Mutating an antibody Fv against melanoma-derived growth regulatory protein

The binder covers a mixed surface of human melanoma-derived growth regulatory protein, where strands, loops and a short helical stretch present aromatic and aliphatic side chains, several arginines and a glutamate.

Target: GPMPKLADRKLCADQECSHPISMAVALQDYMAPDCRFLTIHRGQVVYVFSKLKGRGRLFWGGSVQGDYYGDLAARLGYFPSSIVREDQTLKPGKVDVKTDKWDFYCQ

Starting Fv: VH: QVQLVQSGAEVKKPGASVKVSCKAFGYTFEDSNIHWVRQAPGQGLEWVGWIHIMFGIINYAQKFQGRVTMTRDTSISTAYMELSRLRSDDTAVYYCARGDNDIDDEDNEHYWGQGTMVTVSS VL: DIQMTQSPSSVSASVGDRVTIACRASQSIGKYLNWYQQRPGKAPQLLIYAASKLQSGVPSRFSGSGSGTDFTLTINSLQPEDFATYYCQQFYDYPYTFGGGTKLEIK

Here is the predicted structure of the unmutated complex.
């Protein structure tokens, strides 16, 4: 079900947040504390789809490479931005988008 | 005004532990990471580790693994670094610092505490 | 661990001079490098992040350049308050190591 919002606004590559902003490499393991968040392991590549603004700004939304197109449906979740190294080359322009209840939905 | 205020100087004997505090003012403490950096007298800076305040996620430099513990108390906006089994080469000024690596975040501001001198001598 | 080597270890200069300080990484670190200023008896302060980006409130006489393994901090038209020790630090991978420092002294 819906969970408390981490932020009211986010930055995305497009209005639908359907394209990645960037790719990042995990520098350490992170175990999701609930279904809003993404479990990642050191060395995994993460596609970044959104960057939360204001409150919650230390969290990015994305999916682990492989899970994006694998036998598990694309798993979007939040993870601490401070535990990844973002690829600094060729990033798309970003747009400011309002979050909604589905951004923080937990099944 | 954003400020990090650290606890006062400490003198310890070898084998003891020290716990340094870092109290945040002027911003939402939970929306930060705190790094700990030390500087031995007359020497350069050495990264000890960091803590994600909201979730308590940590990373310690390997040389401190097993001797350092980083914690926080969000109710009083305070981060802590505890170093155990002290030895003379742990004598240093210990700094806390706020900041992160997202170059796209306009709210990513860096601030340092004033430092805490820890002297380990017999 | 990624070693960061600064040169020179000290430099004497006069007010108004242009000073260049070098930092070399033991492996490529992209642009994941910060520069700090530490005045005597004070905590360090961030000057430059991401190799070349000027931190808010830092005078424009400071600039940074480089990527990969070789980085430079330049101070144009030195001021009395610039006499300090300067450190580089990499943020490519743990542990986040510093250079040995460059002490800038008045001539």

All structures and binding outcomes here come from computed models of the complex, not from measurements. Binder residues are marked HC (heavy chain) or LC (light chain), unmarked residues belong to the target, and numbering is sequential along each chain. Each candidate is made from and compared with the reference, the best design so far, initially the starting Fv.

1. What does HC S32I+D100F do in CDR-H1 and CDR-H3? Predicted binding is weaker. HC Asp100 forms a salt bridge with Arg57 and rests against Leu58, whereas phenylalanine finds no lasting partner. HC Ile32, like the serine, only grazes the target. Losing the charge pair may matter, but the two mutations cannot be separated here.

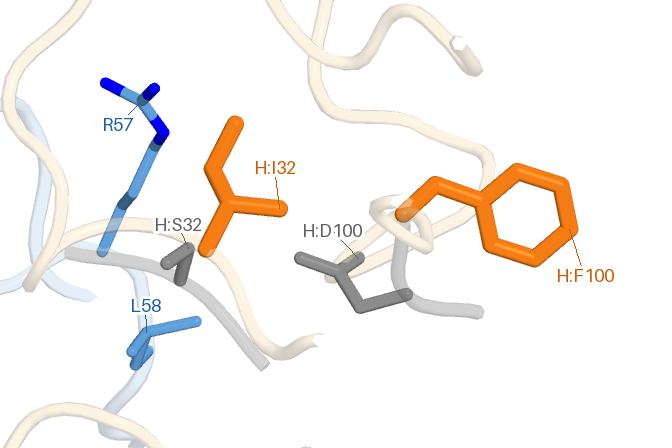
HC S32I+D100F near Arg57 and Leu58, with old side chains gray, new ones orange and target residues blue. Dashes in these pictures mark polar contacts in a single prediction; only those that persist from model to model count as bonds in the text.

2. What happens when three aromatics are replaced, in HC W50A with LC Y92I+Y94Q? This candidate comes out far behind in the prediction. HC Trp50 lies against Ser82 and Ile83, LC Tyr92 holds Arg85, and LC Tyr94 covers Leu27 and hydrogen-bonds to Gln28. Their replacements keep almost none of this, and the binder shifts on the target. Together, the broad rings probably anchor the Fv.

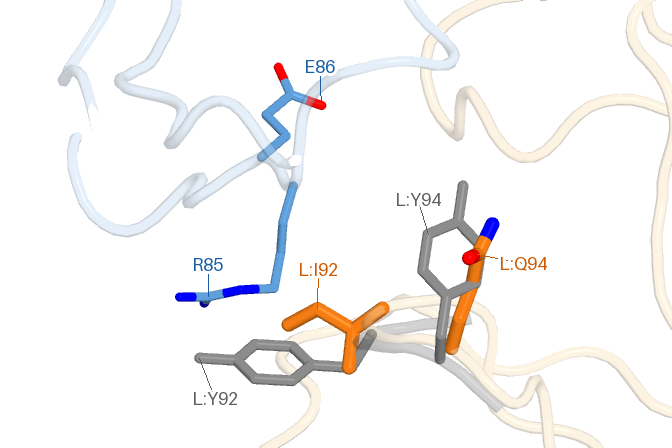
LC Y92I+Y94Q near Arg85 and Glu86, with the old binder overlaid on the new pose.

3. How does HC S32I+N59S+D105V fare? It is less likely to bind, by the model. HC positions 32 and 59 stay at the margins of Leu58 and Gln28, respectively. The clearest local change is in CDR-H3, where valine cannot keep the salt bridge from HC Asp105 to Arg57. HC Asn33 also loses its hydrogen bond to Ser82, and either loss could contribute.

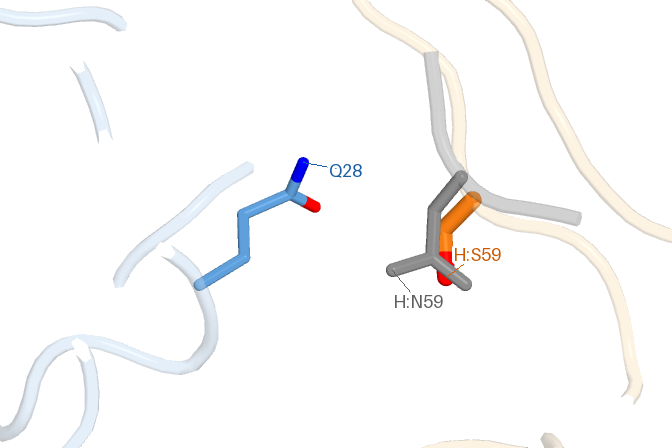
HC N59S beside Gln28.

4. What comes of the similarly sized replacements in HC N33D+M54L+I57L? The prediction puts them behind the reference. Each keeps its partners: HC Asp33 bonds to Ser82, HC Leu54 meets Phe59, and HC Leu57 meets Tyr30 and Pro80. Elsewhere, however, HC Trp50 leaves Ser82 and HC Asp100 loses its bridge to Arg57, so the cost may be indirect.

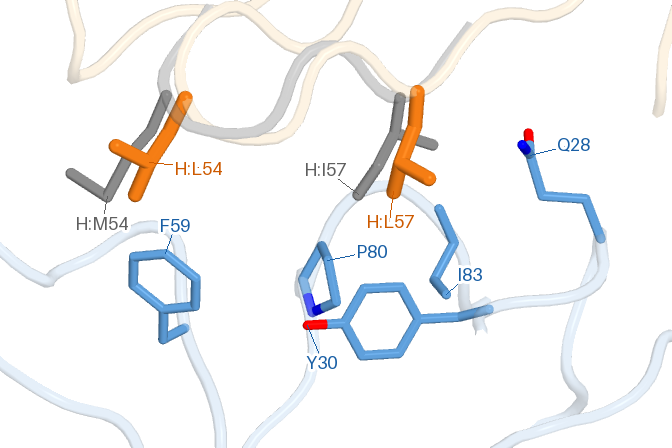
HC M54L+I57L with Gln28, Tyr30, Phe59, Pro80 and Ile83.

5. Does HC N33D+D100Y change the picture? Predicted binding is about the same, and the reference stays. HC Asp33 preserves the hydrogen bond to Ser82. HC Tyr100 replaces the aspartate's salt bridge with a hydrogen bond and packing against Arg57, while still touching Leu58. Arg57 also loses HC Asp105 as a charge partner but gains HC Asp107, so the exchanges may roughly cancel.

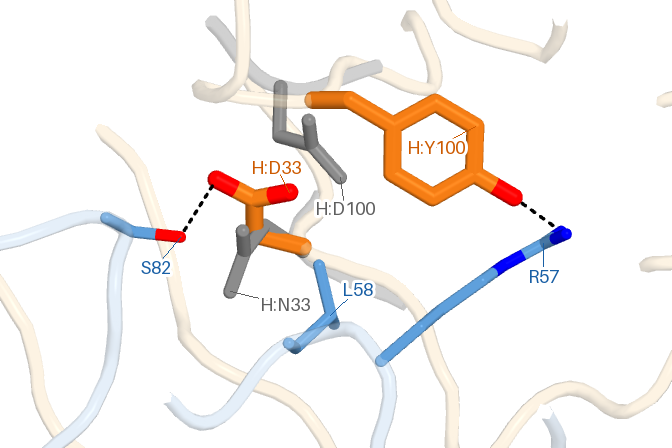
HC N33D+D100Y with Arg57, Leu58 and Ser82.

6. What is the effect of HC D104Y in CDR-H3? Predicted binding is slightly stronger, and this becomes the reference. HC Asp104 bridges to Lys91 but sits close to the similarly charged Glu86. Tyrosine gives up that bridge and lies against Glu86 instead. Relief from repulsion plausibly just outweighs the losses, which include the bridge from HC Asp102 to Lys51.

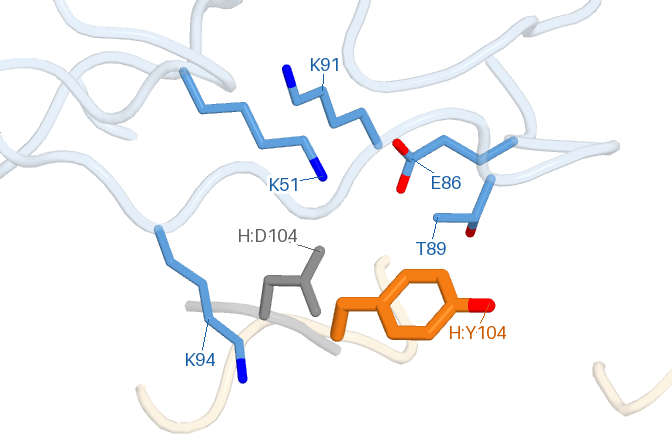
HC D104Y with Lys51, Glu86 and Lys91 among its neighbours.

7. And HC N101D, in the same loop? It falls behind in the prediction. HC Asn101 only brushes the area around Ser81 and Ser82, while aspartate presses against Ser82 and hydrogen-bonds to it. However, LC Tyr92 loses its backbone bond to Arg85. That loss, or the cost of drawing a charge out of water, may exceed the gain.

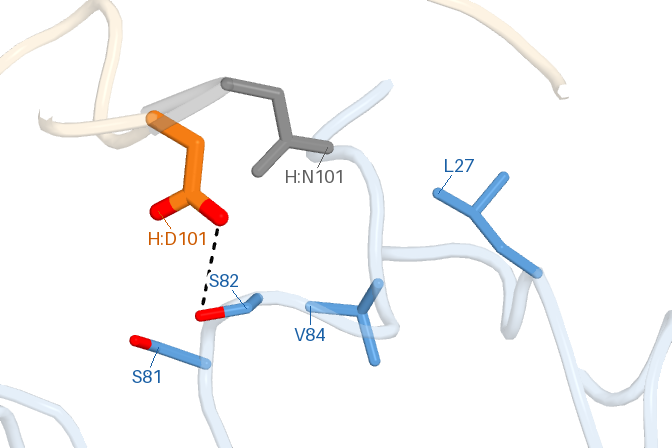
HC N101D among Leu27, Ser81, Ser82 and Val84.

8. Where does HC H52L+I57L+I58T, all in CDR-H2, leave the design? It comes out about level in the prediction and is not kept. HC residue 52 moves from Phe59 to Pro80, and HC residue 57 from Tyr30 and Pro80 to Gln28 and Ile83. HC Thr58 retains the bond to Gln28, which uses the binder's backbone. Packing seems to be redistributed without net benefit.

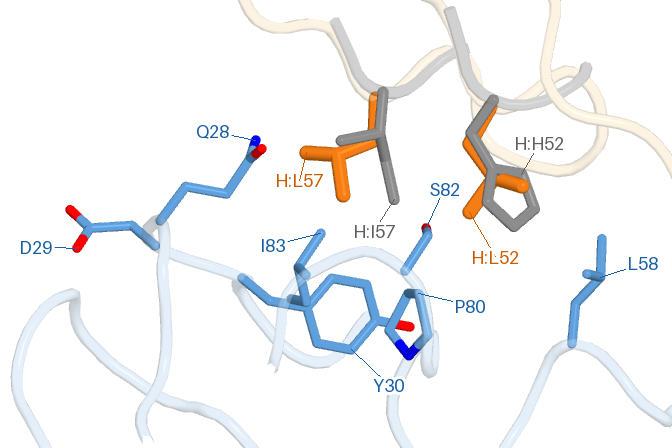
HC H52L+I57L with Gln28, Tyr30, Pro80, Ile83 and nearby residues.

9. How does HC H52L+I57L+Y104N compare? It is more likely to bind, by the model, and all three mutations are carried forward. HC residue 52 trades Phe59 for Ser82, HC Leu57 keeps Tyr30, and HC Phe55 takes over Pro80. HC Asn104 hydrogen-bonds to Glu86 where tyrosine only leaned on it. A neutral donor suits a carboxylate, and the level result of candidate 8 points toward this mutation, although HC I58T there prevents a clean comparison.

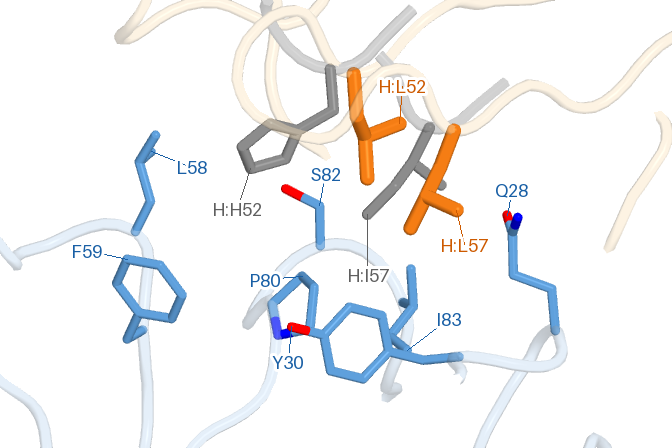
HC H52L+I57L with Tyr30, Phe59, Pro80, Ser82 and nearby residues.

10. What does HC D100Y do alone? It weakens predicted binding. In this reference HC Asp100 hydrogen-bonds to Ser82, and the tyrosine settles on nothing. HC Asn33 and HC Leu52 lose hold of Ser82 as well. Since the same tyrosine reaches Arg57 in candidate 5, its role appears to depend on its surroundings.

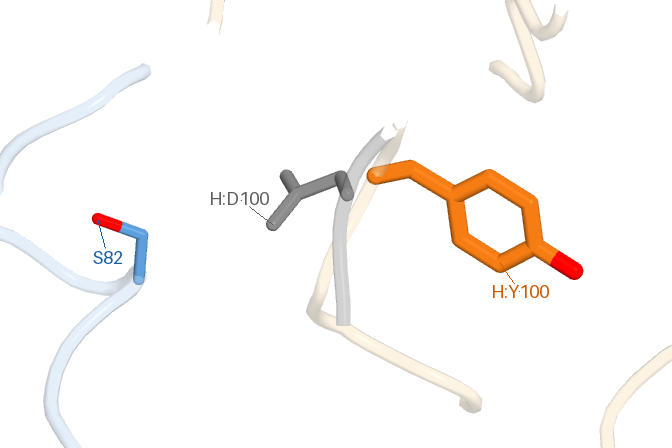
HC D100Y near Ser82.

11. What follows from LC Y92Q in CDR-L3? The model makes this candidate less likely to bind. LC Tyr92 lies along Arg85 and hydrogen-bonds to it through both backbone and side chain. Glutamine stays in contact but loses those bonds. A rigid aromatic ring probably holds the arginine in place better than a flexible amide side chain.

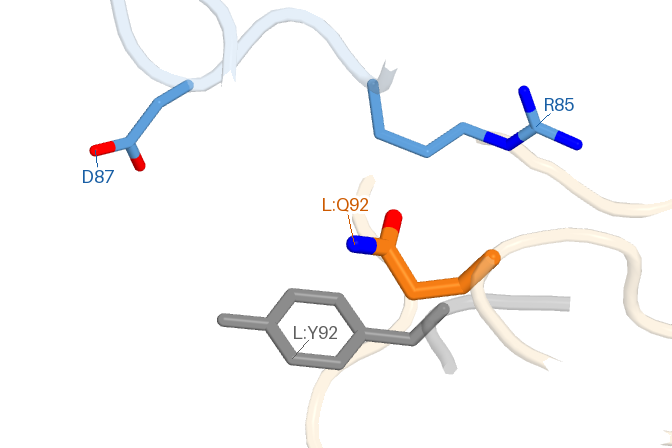
LC Y92Q beside Arg85 and Asp87.

12. How does HC F55Q+D100Y turn out? It comes out ahead in the prediction and becomes the reference. HC Phe55 sits against Leu58, Phe59 and Pro80; glutamine keeps Phe59 and adds packing and a hydrogen bond with Tyr30. HC Asn59 also gains a bond to Gln28. HC Tyr100 again gives up Ser82 without finding a partner. Because HC D100Y alone falls behind, the gain most likely comes from HC Gln55, whose amide suits the partly polar Tyr30.

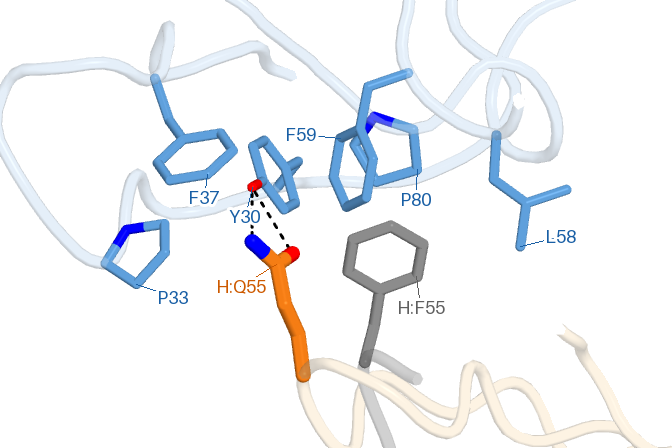
HC F55Q with Tyr30, Leu58, Phe59, Pro80 and nearby residues.

13. What if HC L52H restores the original histidine? Predicted binding hardly changes, so leucine stays. Both side chains meet Pro80, and histidine also reaches Phe59. HC Asp102 regains its bridge to Lys51, while HC Asn101 leaves Ser82. The position appears to accept either residue.

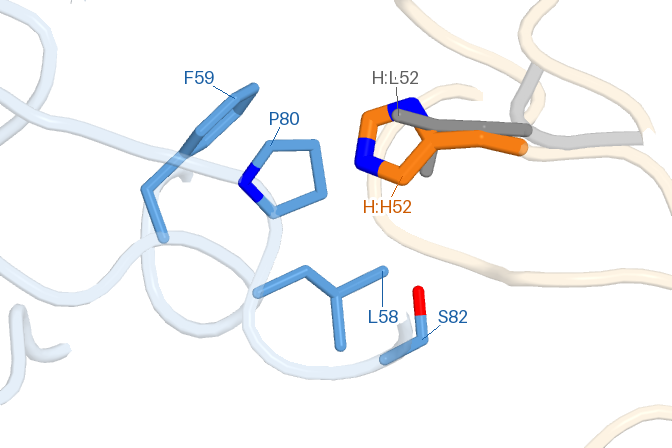
HC L52H among Leu58, Phe59, Pro80 and Ser82.

14. Does lengthening a CDR-H3 acid, with HC D107E, matter? The candidate is about as likely to bind, by the model, and is not adopted. HC Asp107 scarcely reaches Arg57, whereas glutamate lies against it and forms a salt bridge. HC Asn101 loses Ser82, but the contacts do not clearly explain why the new bridge brings no benefit.

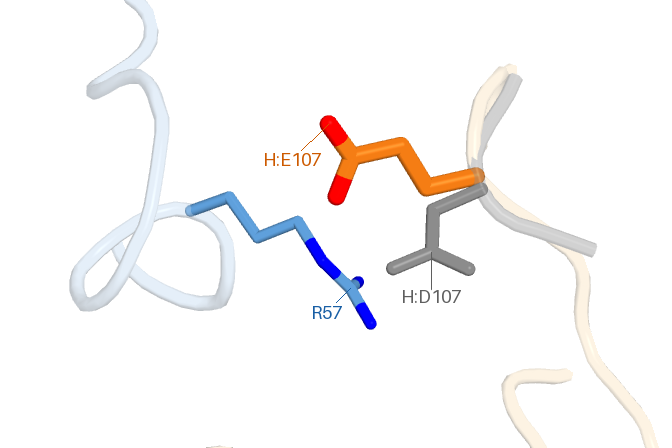
HC D107E beside Arg57.

15. What do the three new aromatics of HC S32Y+N59Y+D107W bring? Predicted binding is weaker. HC Tyr32 and HC Trp107 turn glancing contacts into packing around Arg57, with a hydrogen bond from the tyrosine. HC Tyr59 touches Gln28 but lacks the asparagine's hydrogen bond, and HC Asn101 moves from Ser82 to Ser81 and Leu58. These changes may offset the added packing, though no single mutation can be blamed.

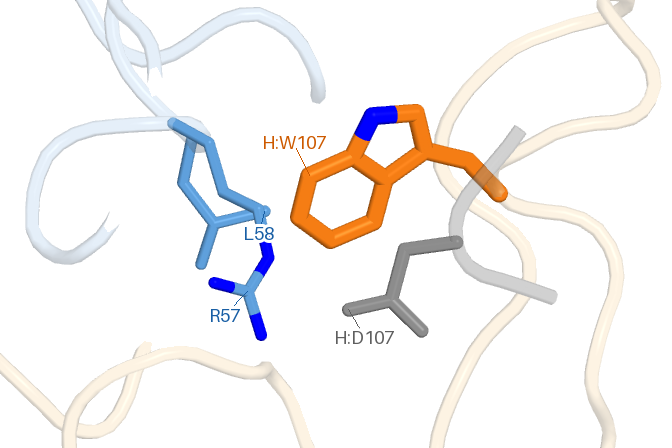
HC D107W with Arg57 and Leu58.

16. What is the result of HC S32L with LC D93R? The prediction places it far behind. HC Leu32 meets Leu58 more fully than serine does. In CDR-L3, however, the salt bridge from LC Asp93 to Arg42 gives way to a positive charge near Arg85, and LC Tyr94 loses its bond to Gln28. Charge reversal is the likelier cause, though it is not tested alone.

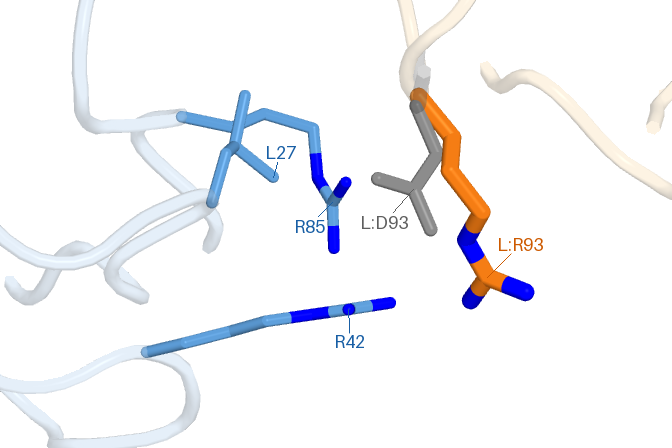
LC D93R near Leu27, Arg42 and Arg85.

The best design overall is candidate 12, which carries HC H52L+F55Q+I57L+D100Y+D104N relative to the start. Its predicted binding is far stronger than that of the starting Fv, and its interface is modelled with confidence.

Final Fv: VH: QVQLVQSGAEVKKPGASVKVSCKAFGYTFEDSNIHWVRQAPGQGLEWVGWILIMQGLINYAQKFQGRVTMTRDTSISTAYMELSRLRSDDTAVYYCARGYNDINDEDNEHYWGQGTMVTVSS VL: DIQMTQSPSSVSASVGDRVTIACRASQSIGKYLNWYQQRPGKAPQLLIYAASKLQSGVPSRFSGSGSGTDFTLTINSLQPEDFATYYCQQFYDYPYTFGGGTKLEIK

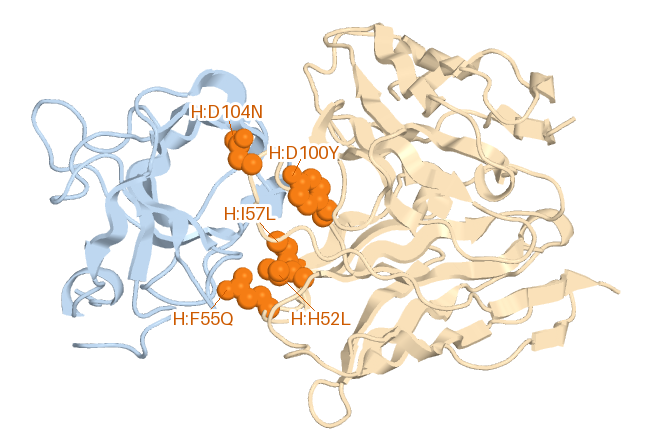
The whole final complex, with the target pale blue, the binder pale orange and side chains that differ from the start as orange spheres.

What does this target want from a binder? The predictions favor aromatic anchors: HC Trp50 on Ser82 and Ile83, LC Tyr92 on Arg85, and LC Tyr94 on Leu27 and Gln28, although only LC Tyr92 is tested alone. They also favor an acid at LC position 93, facing Arg42. In CDR-H2, the preferred arrangement combines nonpolar packing on Tyr30, Phe59 and Pro80 with amides at HC positions 55 and 59 that bond to Tyr30 and Gln28. HC position 52 takes leucine or histidine, and HC position 104 does better with a neutral side chain beside Glu86.

The predictions argue against stripping the aromatic anchors together, putting a positive charge near Arg42 and Arg85, or making HC position 101 acidic. Every candidate that enlarges HC Ser32 also falls behind, though always alongside other mutations. Extra contacts around Arg57 bring no predicted gain in these candidates, so a new contact is best weighed against what shifts elsewhere in the interface.